# Antibody Fv variants against a STAS/SEC14 domain-containing protein

The target is a STAS/SEC14 domain-containing protein from Hymenobacteraceae.

Target sequence: MVHTDNDYATTGYDEVLGAAYLTYKRQGTSQEFRDANHRIVASLAKKPTHRLFVDVRNMGVVSPEDQKWVGNTIVEQLAKNAPGKYLYIALLVPEKVFTKLAVTTIEEISNGKGICLNRHFFSVSEAKHWLAQQTQRTA

Starting binder, with heavy (HC) and light (LC) chains each numbered sequentially: VH: QVQLVQSGAEVKKPGASVKVSCKAFGYTFTSYATHWVRQAPGQGLEWVGWINPDGEWTRYAQKFQGRVTMTRDTSISTAYMELSRLRSDDTAVYYCARGNYAFPIIIDSWGQGTMVTVSS VL: DIQMTQSPSSVSASVGDRVTIACQASQYIDISLNWYQQRPGKAPQLLIYKASNLQSGVPSRFSGSGSGTDFTLTINSLQPEDFATYYCQQGYTPFWTFGGGTKLEIK

This is the structural model for those sequences.
């Protein structure tokens, strides 16, 4: 899998966990946010997995429009390439303050679609443990 | 007004197939998921499967894998469920139902049901 | 897969009573729990979604609560039309399984 890294975000694949990952390094523009999400879609298309780890601890503010876009459009594109057409997403969020509006909105939209399970965690170890326990669904 | 109107009751022999239709009224059919749920006489509800609103995605409960096919004809706003290799324990009322627009897993409207009887 | 256990399987009550129905998931489901009402001879109808949100047109005497694995449906001041079977359904993972139902009968 191609590792992609710039000053805004890193995408890649964790071979031990069997998961694709996306890590935000800072708050960015709408274009930077959308570009990072297109890259993780492309990564799942090339190396399909039912597990996605997303670290949003440094993501910052995301516009309502981009929240709806990722929860609707991106999640569908990711799930289409997942084995069994179902994707488990672990979101790693800031420990002391959960950015309620953005993360809650994305979770509600995506989980309501019936093609993924998006769950947030405050701990890397809890997120990875949960994700490791998720087995591939049948199509 | 939202309405789902299903085809009439069916009597089938074991080993046969049945195809139930469900015509949608009062909403943009292609924008909503269609669920199928069955209920054996005197028993509870059992999810059979669905067809996703964004396209031709389907998902079937594990016990029906390989025996059920769900399709849509969008030109006549009609969903279909076909169940093959029928057994007596497939005797049930089969409901089609609409998933909520924003949250397709939530079932917000139901058809009247179609009784399918499987007997020798 | 996630199994849903409802209790009690049946309950007898009088008009005006308060009734509580329980639903337990075999695994964590957050608030992804829906409640349906089925009157005799009728199709089910959505009552509550996401544990506590009343569907449009549902009387305020119905309420839902819970998160994680334990959920309740409460009916305050039962009316004659509330005698029906109630089903919970988890919406967390496929295959979005239903509970076995709770039949509410007139005393």
């Amino acid at each position: 899998m191609v590792h992609t890294d710039n000053d805004y975000a890193t995408t890649g694949y964790d071979e031990v966990l069997g998961a694709a990952y996306l890590t935000y390094k800072r708050q960015g523009t709408s274009q930077e946010f959308r570009d990072a999400n297109h890259r993780i879609v492309a990564s799942l298309a090339k190396k399909p997995t039912h597990r996605l780890f997303v670290d949003v601890r440094n993501m910052g503010v995301v516009s309502p429009e981009d929240q709806k876009w990722v929860g609707n459009t991106i999640v569908e594109q990711l799930a289409k390439n997942a084995p069994g057409k179902y994707l488990y997403i672990a979101l790693l969020v800031p420990e002391k303050v959960f950015t309620k509006l953005a993360v809650t909105t994305i979770e509600e939209i995506s989980n309501g679609k019936g093609i993924c399970l998006n769950r947030h965690f405050f701990s890397v170890s809890e997120a990875k443990h949960w994700l490791a326990q998720q087995t591939q669904r049948t199509a | 007004q939202v309405q789902l109107v299903q085809s009439g009751a069916e009597v089938k022999k074991p080993g046969a197939s049945v195809k139930v239709s469900c015509k949608a009224f009062g909403y943009t059919f292609t924008s909503y998921a269609t669920h199928w749920v069955r209920q054996a006489p005197g028993q509870g509800l059992e999810w059979v499967g669905w067809i996703n609103p964004d396209g031709e995605w389907t998902r079937y409960a594990q016990k029906f894998q390989g025996r059920v096919t769900m399709t849509r004809d969008t030109s006549i706003s009609t969903a279909y469920m076909e169940l093959s290799r029928l057994r007596s324990d497939d005797t049930a009322v089969y409901y089609c139902a609409r998933g909520n627009y924003a949250f397709p897993i939530i079932i917000d409207s139901w058809g009247q049901g179609t009784m399918v009887t499987v007997s020798s | 897969d996630i199994q849903m256990t409802q209790s009690p399987s049946s309950v007898s009550a009088s008009v005006g009573d308060r009734v509580t129905i329980a639903c337990q998931a075999s695994q964590y489901i957050d608030i992804s729990l829906n409640w349906y009402q089925q009157r005799p001879g009728k199709a089910p109808q959505l009552l509550i979604y996401k544990a506590s949100n009343l569907q449009s047109g549902v009387p305020s005497r119905f309420s839902g609560s819970g998160s994680g694995t334990d959920f309740t449906l409460t009916i305050n001041s039962l009316q004659p039309e509330d005698f029906a079977t109630y089903y919970c359904q988890q919406g967390y993972t496929p295959f979005w399984t239903f509970g076995g139902g709770t039949k509410l009968e007139i005393k």

All structures and binding effects described here are computed, not measured.

1. Q: What happens when LC tyrosine 28 is changed to isoleucine? A: The mutant underperforms the starting design in silico and is set aside. LC Tyr28, in CDR-L1, has no stable contact with the target, and the mutant cannot be placed on the target with confidence. The contacts do not explain the decline.

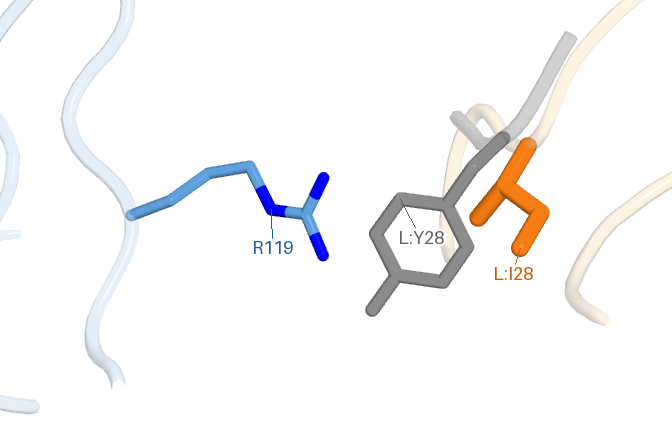
LC tyrosine 28 to isoleucine near target Arg119, with the old side chain gray, the new one orange and the target residue blue. The close-ups each come from a single predicted structure, whose polar contacts are dashed; only those that persist from model to model count as bonds in the text.

2. Q: How does LC lysine 50 to serine compare with the starting design? A: It is predicted to bind more weakly, so lysine stays. LC Lys50, in CDR-L2, only grazes target Glu108, and the mutant has no reliable modelled position. Short, neutral serine may give up an attraction to the glutamate that works even without close contact.

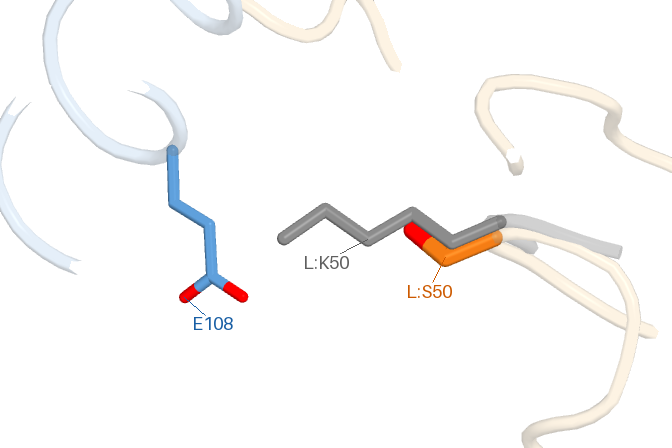
LC lysine 50 to serine, laid onto the earlier design's pose, with target Glu108.

3. Q: What is the effect of HC isoleucine 105 to histidine? A: The mutant is inferior by the score and is dropped. HC Ile105, in CDR-H3, rests against target Gly112 and Gly114, where the surface is essentially loop backbone. The mutant's placement is uncertain, but a rigid, polar ring may be hard to accommodate so close to that loop.

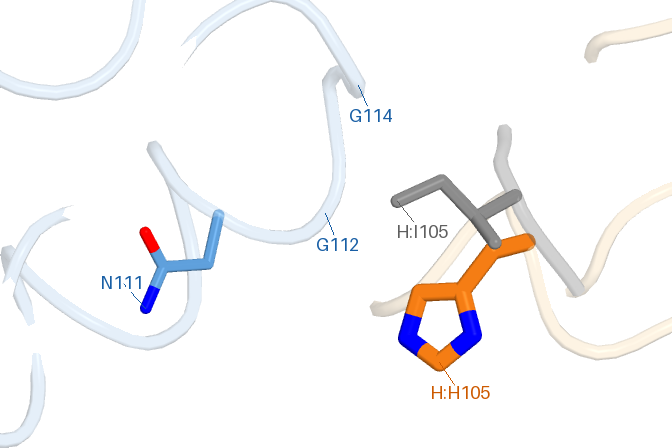
HC isoleucine 105 to histidine, with target Asn111, Gly112 and Gly114.

4. Q: How does HC tryptophan 57 to arginine fare? A: Predicted binding is weaker, and the starting design stands. HC Trp57, in CDR-H2, lies across target Ala79, Lys80, Lys85 and Ile115. No dependable complex emerges with arginine, which probably covers this patch less well and would bring positive charge near two lysines.

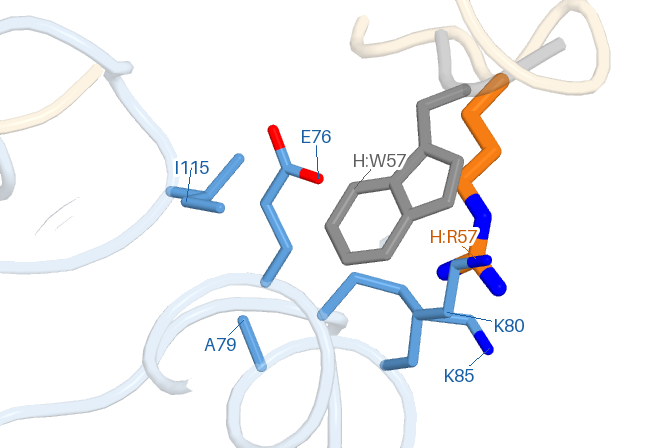
HC tryptophan 57 to arginine, laid onto the earlier design's pose, with target Glu76, Ala79, Lys80, Lys85 and Ile115.

5. Q: What follows from HC alanine 102 to lysine? A: This mutant outperforms the start in silico and becomes the best design so far. Neither residue at this CDR-H3 position keeps a steady contact with the target. Elsewhere, LC Lys50 gains a salt bridge to target Glu108. The benefit may be indirect, or may reflect a more positive binder surface facing that acidic residue.

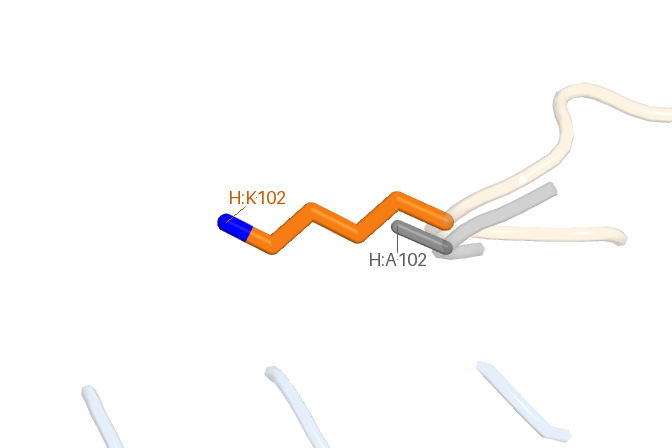
HC alanine 102 to lysine, with no target residue close enough to draw.

6. Q: With HC Lys102 in place, what does HC arginine 59 to tyrosine do? A: The mutant is predicted to bind far more weakly, so arginine is retained. HC Arg59, in CDR-H2, hydrogen bonds to the backbone of target Gly84 and Lys85 and leans on target Tyr86. The new arrangement is unresolved, but tyrosine's single hydroxyl is unlikely to replace arginine's several hydrogen bond donors.

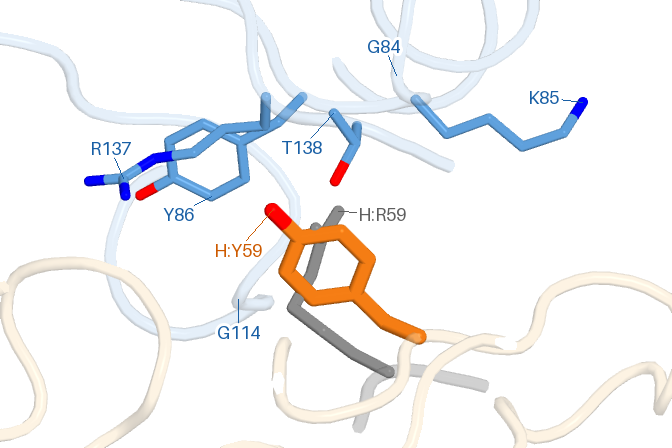
HC arginine 59 to tyrosine, with target residues including Gly84, Lys85 and Tyr86.

7. Q: What comes of LC tryptophan 96 to phenylalanine? A: It is far inferior by the score and is not kept. LC Trp96, in CDR-L3, sits against target Gly114, while the mutant yields no trustworthy pose. Glycine has no side chain to extend toward the binder, so the larger ring may be needed to reach it.

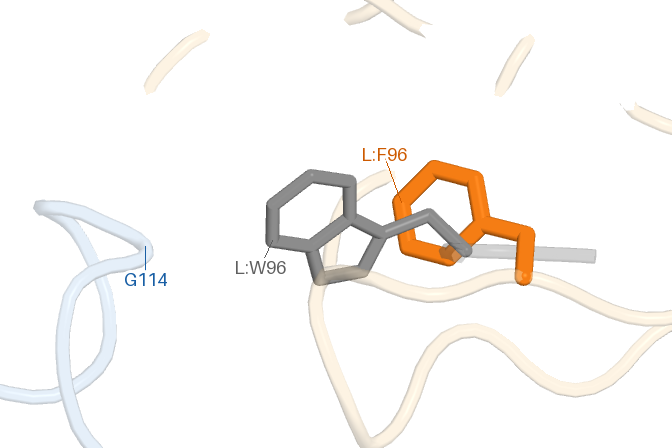
LC tryptophan 96 to phenylalanine, with target Gly114.

8. Q: How does the design respond to LC lysine 50 to tyrosine? A: It underperforms by a wide margin in silico, and lysine remains. In the best design so far, LC Lys50 forms a salt bridge with target Glu108, which neutral tyrosine cannot do. The mutant's contacts are uncertain, but loss of the positive charge would fit both this result and the serine one.

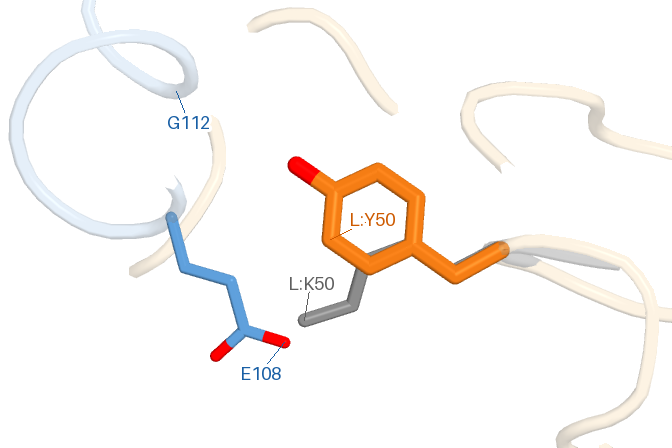
LC lysine 50 to tyrosine, laid onto the earlier design's pose, with target Glu108 and Gly112.

9. Q: What happens with HC isoleucine 105 to glycine? A: The mutant is predicted to bind more tightly and is the new best design so far. Isoleucine's contacts with target Gly112 and Gly114 disappear, glycine makes no lasting ones, and the binder shifts. HC Asn52 gains a hydrogen bond to the backbone of target Lys113, HC Asp54 forms a salt bridge with that lysine, and HC Lys102 settles against target Glu108. In exchange, target Glu108 loses its contact with HC Phe103 and its salt bridge with LC Lys50, and HC Arg59 leaves target Tyr86. Removing bulk may let the binder seat better around the target loop, which histidine would not allow.

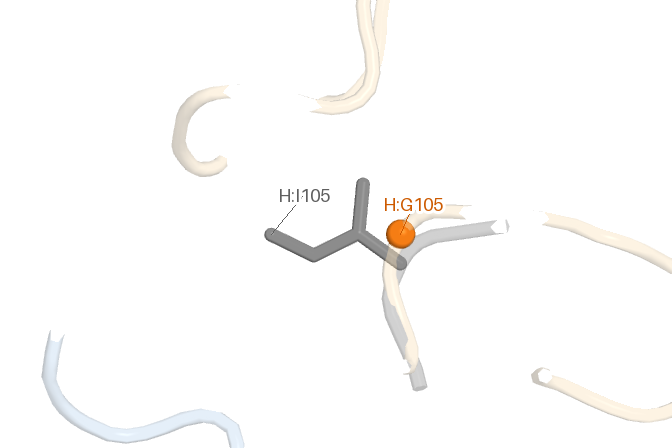
HC isoleucine 105 to glycine, with the old binder laid onto the new pose and no target residue close enough to draw.

10. Q: With HC Lys102 and Gly105 carried forward, how does HC tryptophan 50 to methionine fare? A: Predicted binding is much weaker, so the substitution is discarded. HC Trp50, in CDR-H2, presses against target Gly114, and the mutant cannot be positioned reliably. A flat, rigid ring probably suits this exposed backbone better than a slender, flexible chain.

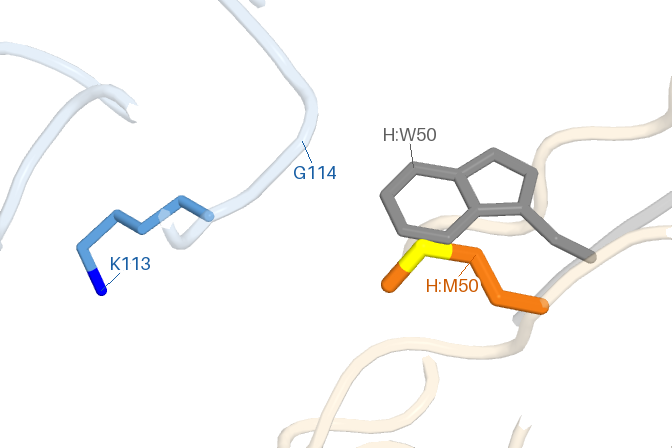
HC tryptophan 50 to methionine, with target Lys113 and Gly114.

11. Q: What is the result of HC proline 104 to glutamate? A: By the score it is greatly inferior, and proline stays. HC Pro104, in CDR-H3, nestles against target Asn111 and Gly112. No convincing pose is found with glutamate, which may loosen the binder loop and put a charge where a compact, nonpolar ring fits.

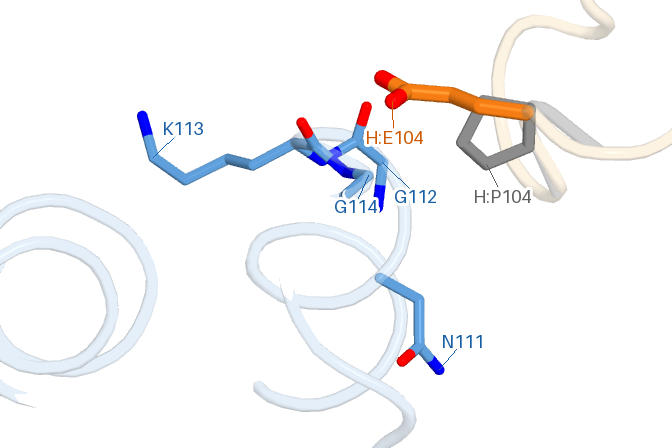
HC proline 104 to glutamate, laid onto the earlier design's pose, with target Asn111, Gly112, Lys113 and Gly114.

12. Q: What does LC aspartate 30 to glutamine do? A: The mutant underperforms severely in silico and is dropped. LC Asp30, in CDR-L1, forms a salt bridge with target Arg119, whereas glutamine merely lies against it. HC Glu56 also comes near the like-charged target Glu76, and HC Arg59 loses a hydrogen bond to the backbone of target Thr138. The missing charge pair is the likeliest cause, though these other changes may contribute.

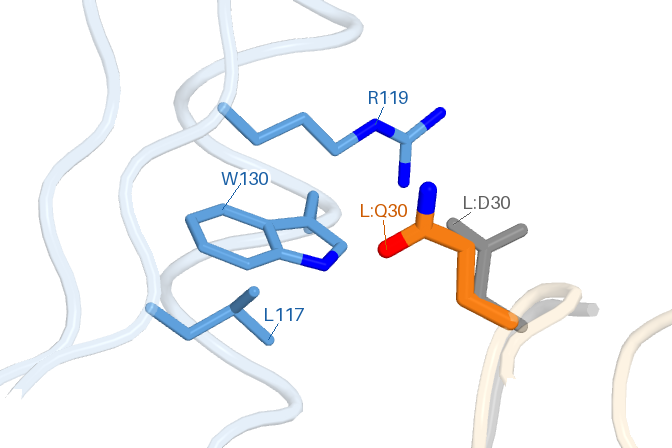
LC aspartate 30 to glutamine, with target Leu117, Arg119 and Trp130.

13. Q: How does HC tryptophan 57 to phenylalanine compare with the best design so far? A: It is predicted to bind much more weakly and is not adopted. Phenylalanine still covers target Ala79, Lys80, Lys85 and Ile115, but lacks the hydrogen bond and packing that tryptophan now has with target Glu76. HC Glu56 gains a salt bridge to target Lys80 while approaching the negative charge of target Glu76. An aromatic ring alone seems insufficient, suggesting that the indole's breadth and NH group matter.

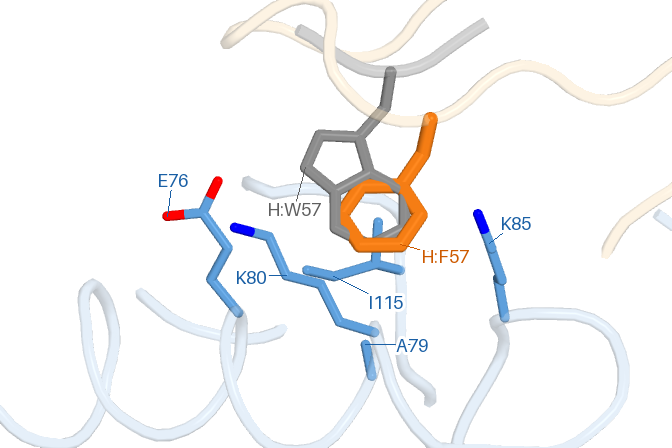
HC tryptophan 57 to phenylalanine, with target Glu76, Ala79, Lys80, Lys85 and Ile115.

14. Q: What follows from LC threonine 93 to tryptophan? A: The mutant is about level by the score, so threonine stays. Both residues at this CDR-L3 position touch target Tyr86, Tyr88 and Arg137. HC Phe103 gains contact with target Asn111, and hydrogen bonds form from LC Tyr28 to target Gln133 and from the LC Tyr92 backbone to target Tyr88. Others are lost, from HC Arg59 to the backbone of target Thr138, LC Gln27 to target Thr135, and LC Tyr92 to target Trp130. The gains and losses appear to cancel.

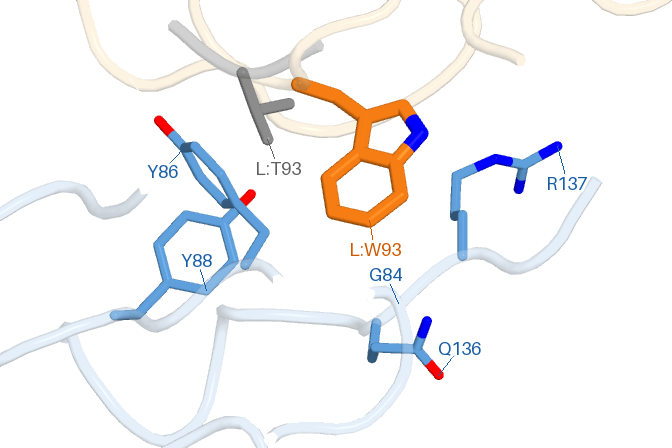
LC threonine 93 to tryptophan, with target residues including Tyr86, Tyr88 and Arg137.

15. Q: What is the effect of HC tryptophan 57 to asparagine? A: In silico the mutant underperforms heavily, and tryptophan is retained. Asparagine can donate a hydrogen bond, but is probably too small to span target Glu76, Ala79, Lys80, Lys85 and Ile115 as tryptophan does. Its own contacts cannot be assigned with confidence. Taken with arginine and phenylalanine, it points to a need for the whole indole.

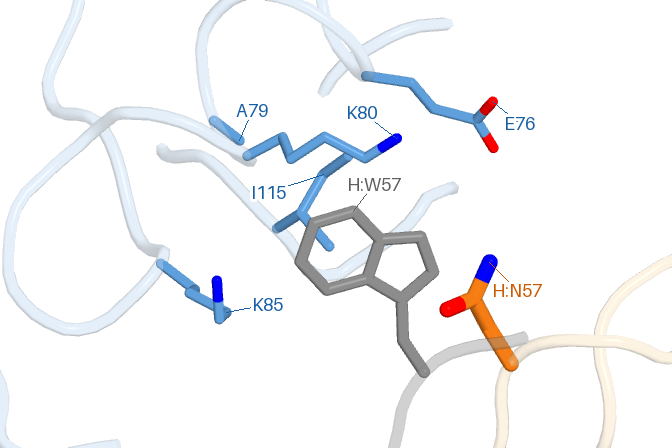
HC tryptophan 57 to asparagine, with target Glu76, Ala79, Lys80, Lys85 and Ile115.

16. Q: What comes of LC serine 32 to tyrosine? A: The mutant is superior by the score and becomes the best design so far. LC Ser32, in CDR-L1, has no consistent target contact, whereas tyrosine reaches target Leu117 on a strand. LC Asp30 replaces LC Tyr92 as a hydrogen bond partner of target Trp130, LC Tyr92 gains packing against target Tyr88, and HC Arg59 loses its bond to the backbone of target Thr138. Covering the nonpolar leucine with a ring plausibly accounts for the gain.

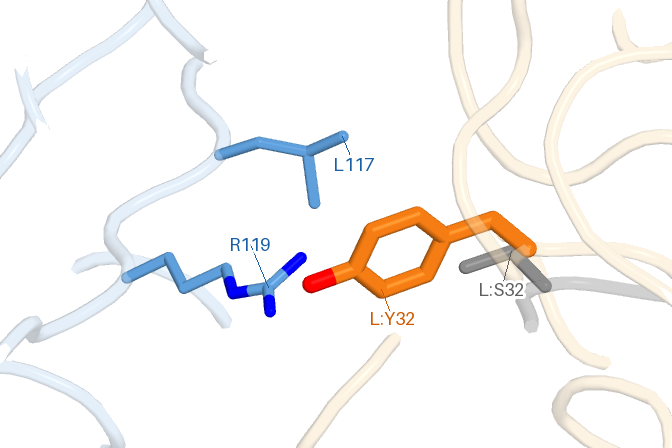
LC serine 32 to tyrosine, with target Leu117 and Arg119.

17. Q: With LC Tyr32 added, how does LC aspartate 30 to alanine fare? A: It is predicted to bind far more weakly, so aspartate stays. Alanine only brushes target Arg119, losing both the salt bridge to it and the hydrogen bond to target Trp130. LC Tyr92 regains its bond to that tryptophan, while HC Trp57 loses its packing against target Glu76. As with glutamine, the result suggests that this position needs a negative charge.

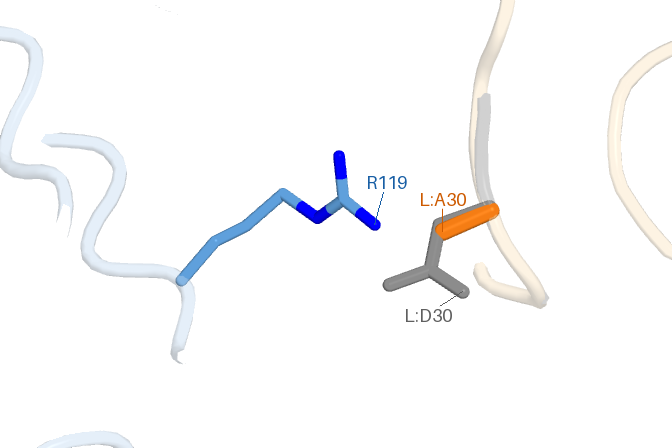
LC aspartate 30 to alanine near target Arg119, with the old binder laid onto the new pose.

The best design overall combines HC alanine 102 to lysine, HC isoleucine 105 to glycine and LC serine 32 to tyrosine. It far outperforms the start in silico, and its interface is predicted with confidence.

Final sequences: VH: QVQLVQSGAEVKKPGASVKVSCKAFGYTFTSYATHWVRQAPGQGLEWVGWINPDGEWTRYAQKFQGRVTMTRDTSISTAYMELSRLRSDDTAVYYCARGNYKFPGIIDSWGQGTMVTVSS VL: DIQMTQSPSSVSASVGDRVTIACQASQYIDIYLNWYQQRPGKAPQLLIYKASNLQSGVPSRFSGSGSGTDFTLTINSLQPEDFATYYCQQGYTPFWTFGGGTKLEIK

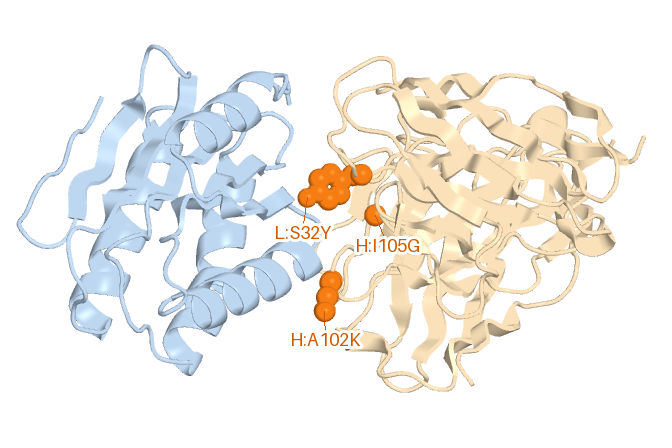
The whole final complex, with the target pale blue, the binder pale orange and the side chains that differ from the start as orange spheres.

Against this target, the predictions favor flat or compact rings around the loop containing target Gly112 and Gly114: tryptophan at HC 50 and LC 96, and proline at HC 104. They prefer glycine at HC 105, in a pose where HC Asn52 and Asp54 engage target Lys113. On the neighboring patch, they favor tryptophan at HC 57 for broad packing and a hydrogen bond to target Glu76, and arginine at HC 59 for bonds to the backbone of target Gly84 and Lys85. Tyrosine at LC 32 joins LC Tyr92 in covering target Leu117.

The predictions also favor complementary charges, with LC Asp30 opposite target Arg119 and HC Lys102 forming a salt bridge with target Glu108. Lysine is preferred at LC 50 too, although its replacements are tested only before the binder shifts, and its salt bridge is absent from the final model. LC 93 accepts threonine or tryptophan about equally. The computed results argue against shrinking the interface tryptophans, neutralizing LC Asp30, replacing HC Arg59, HC Pro104 or LC Tyr28, and placing a bulky side chain at HC 105.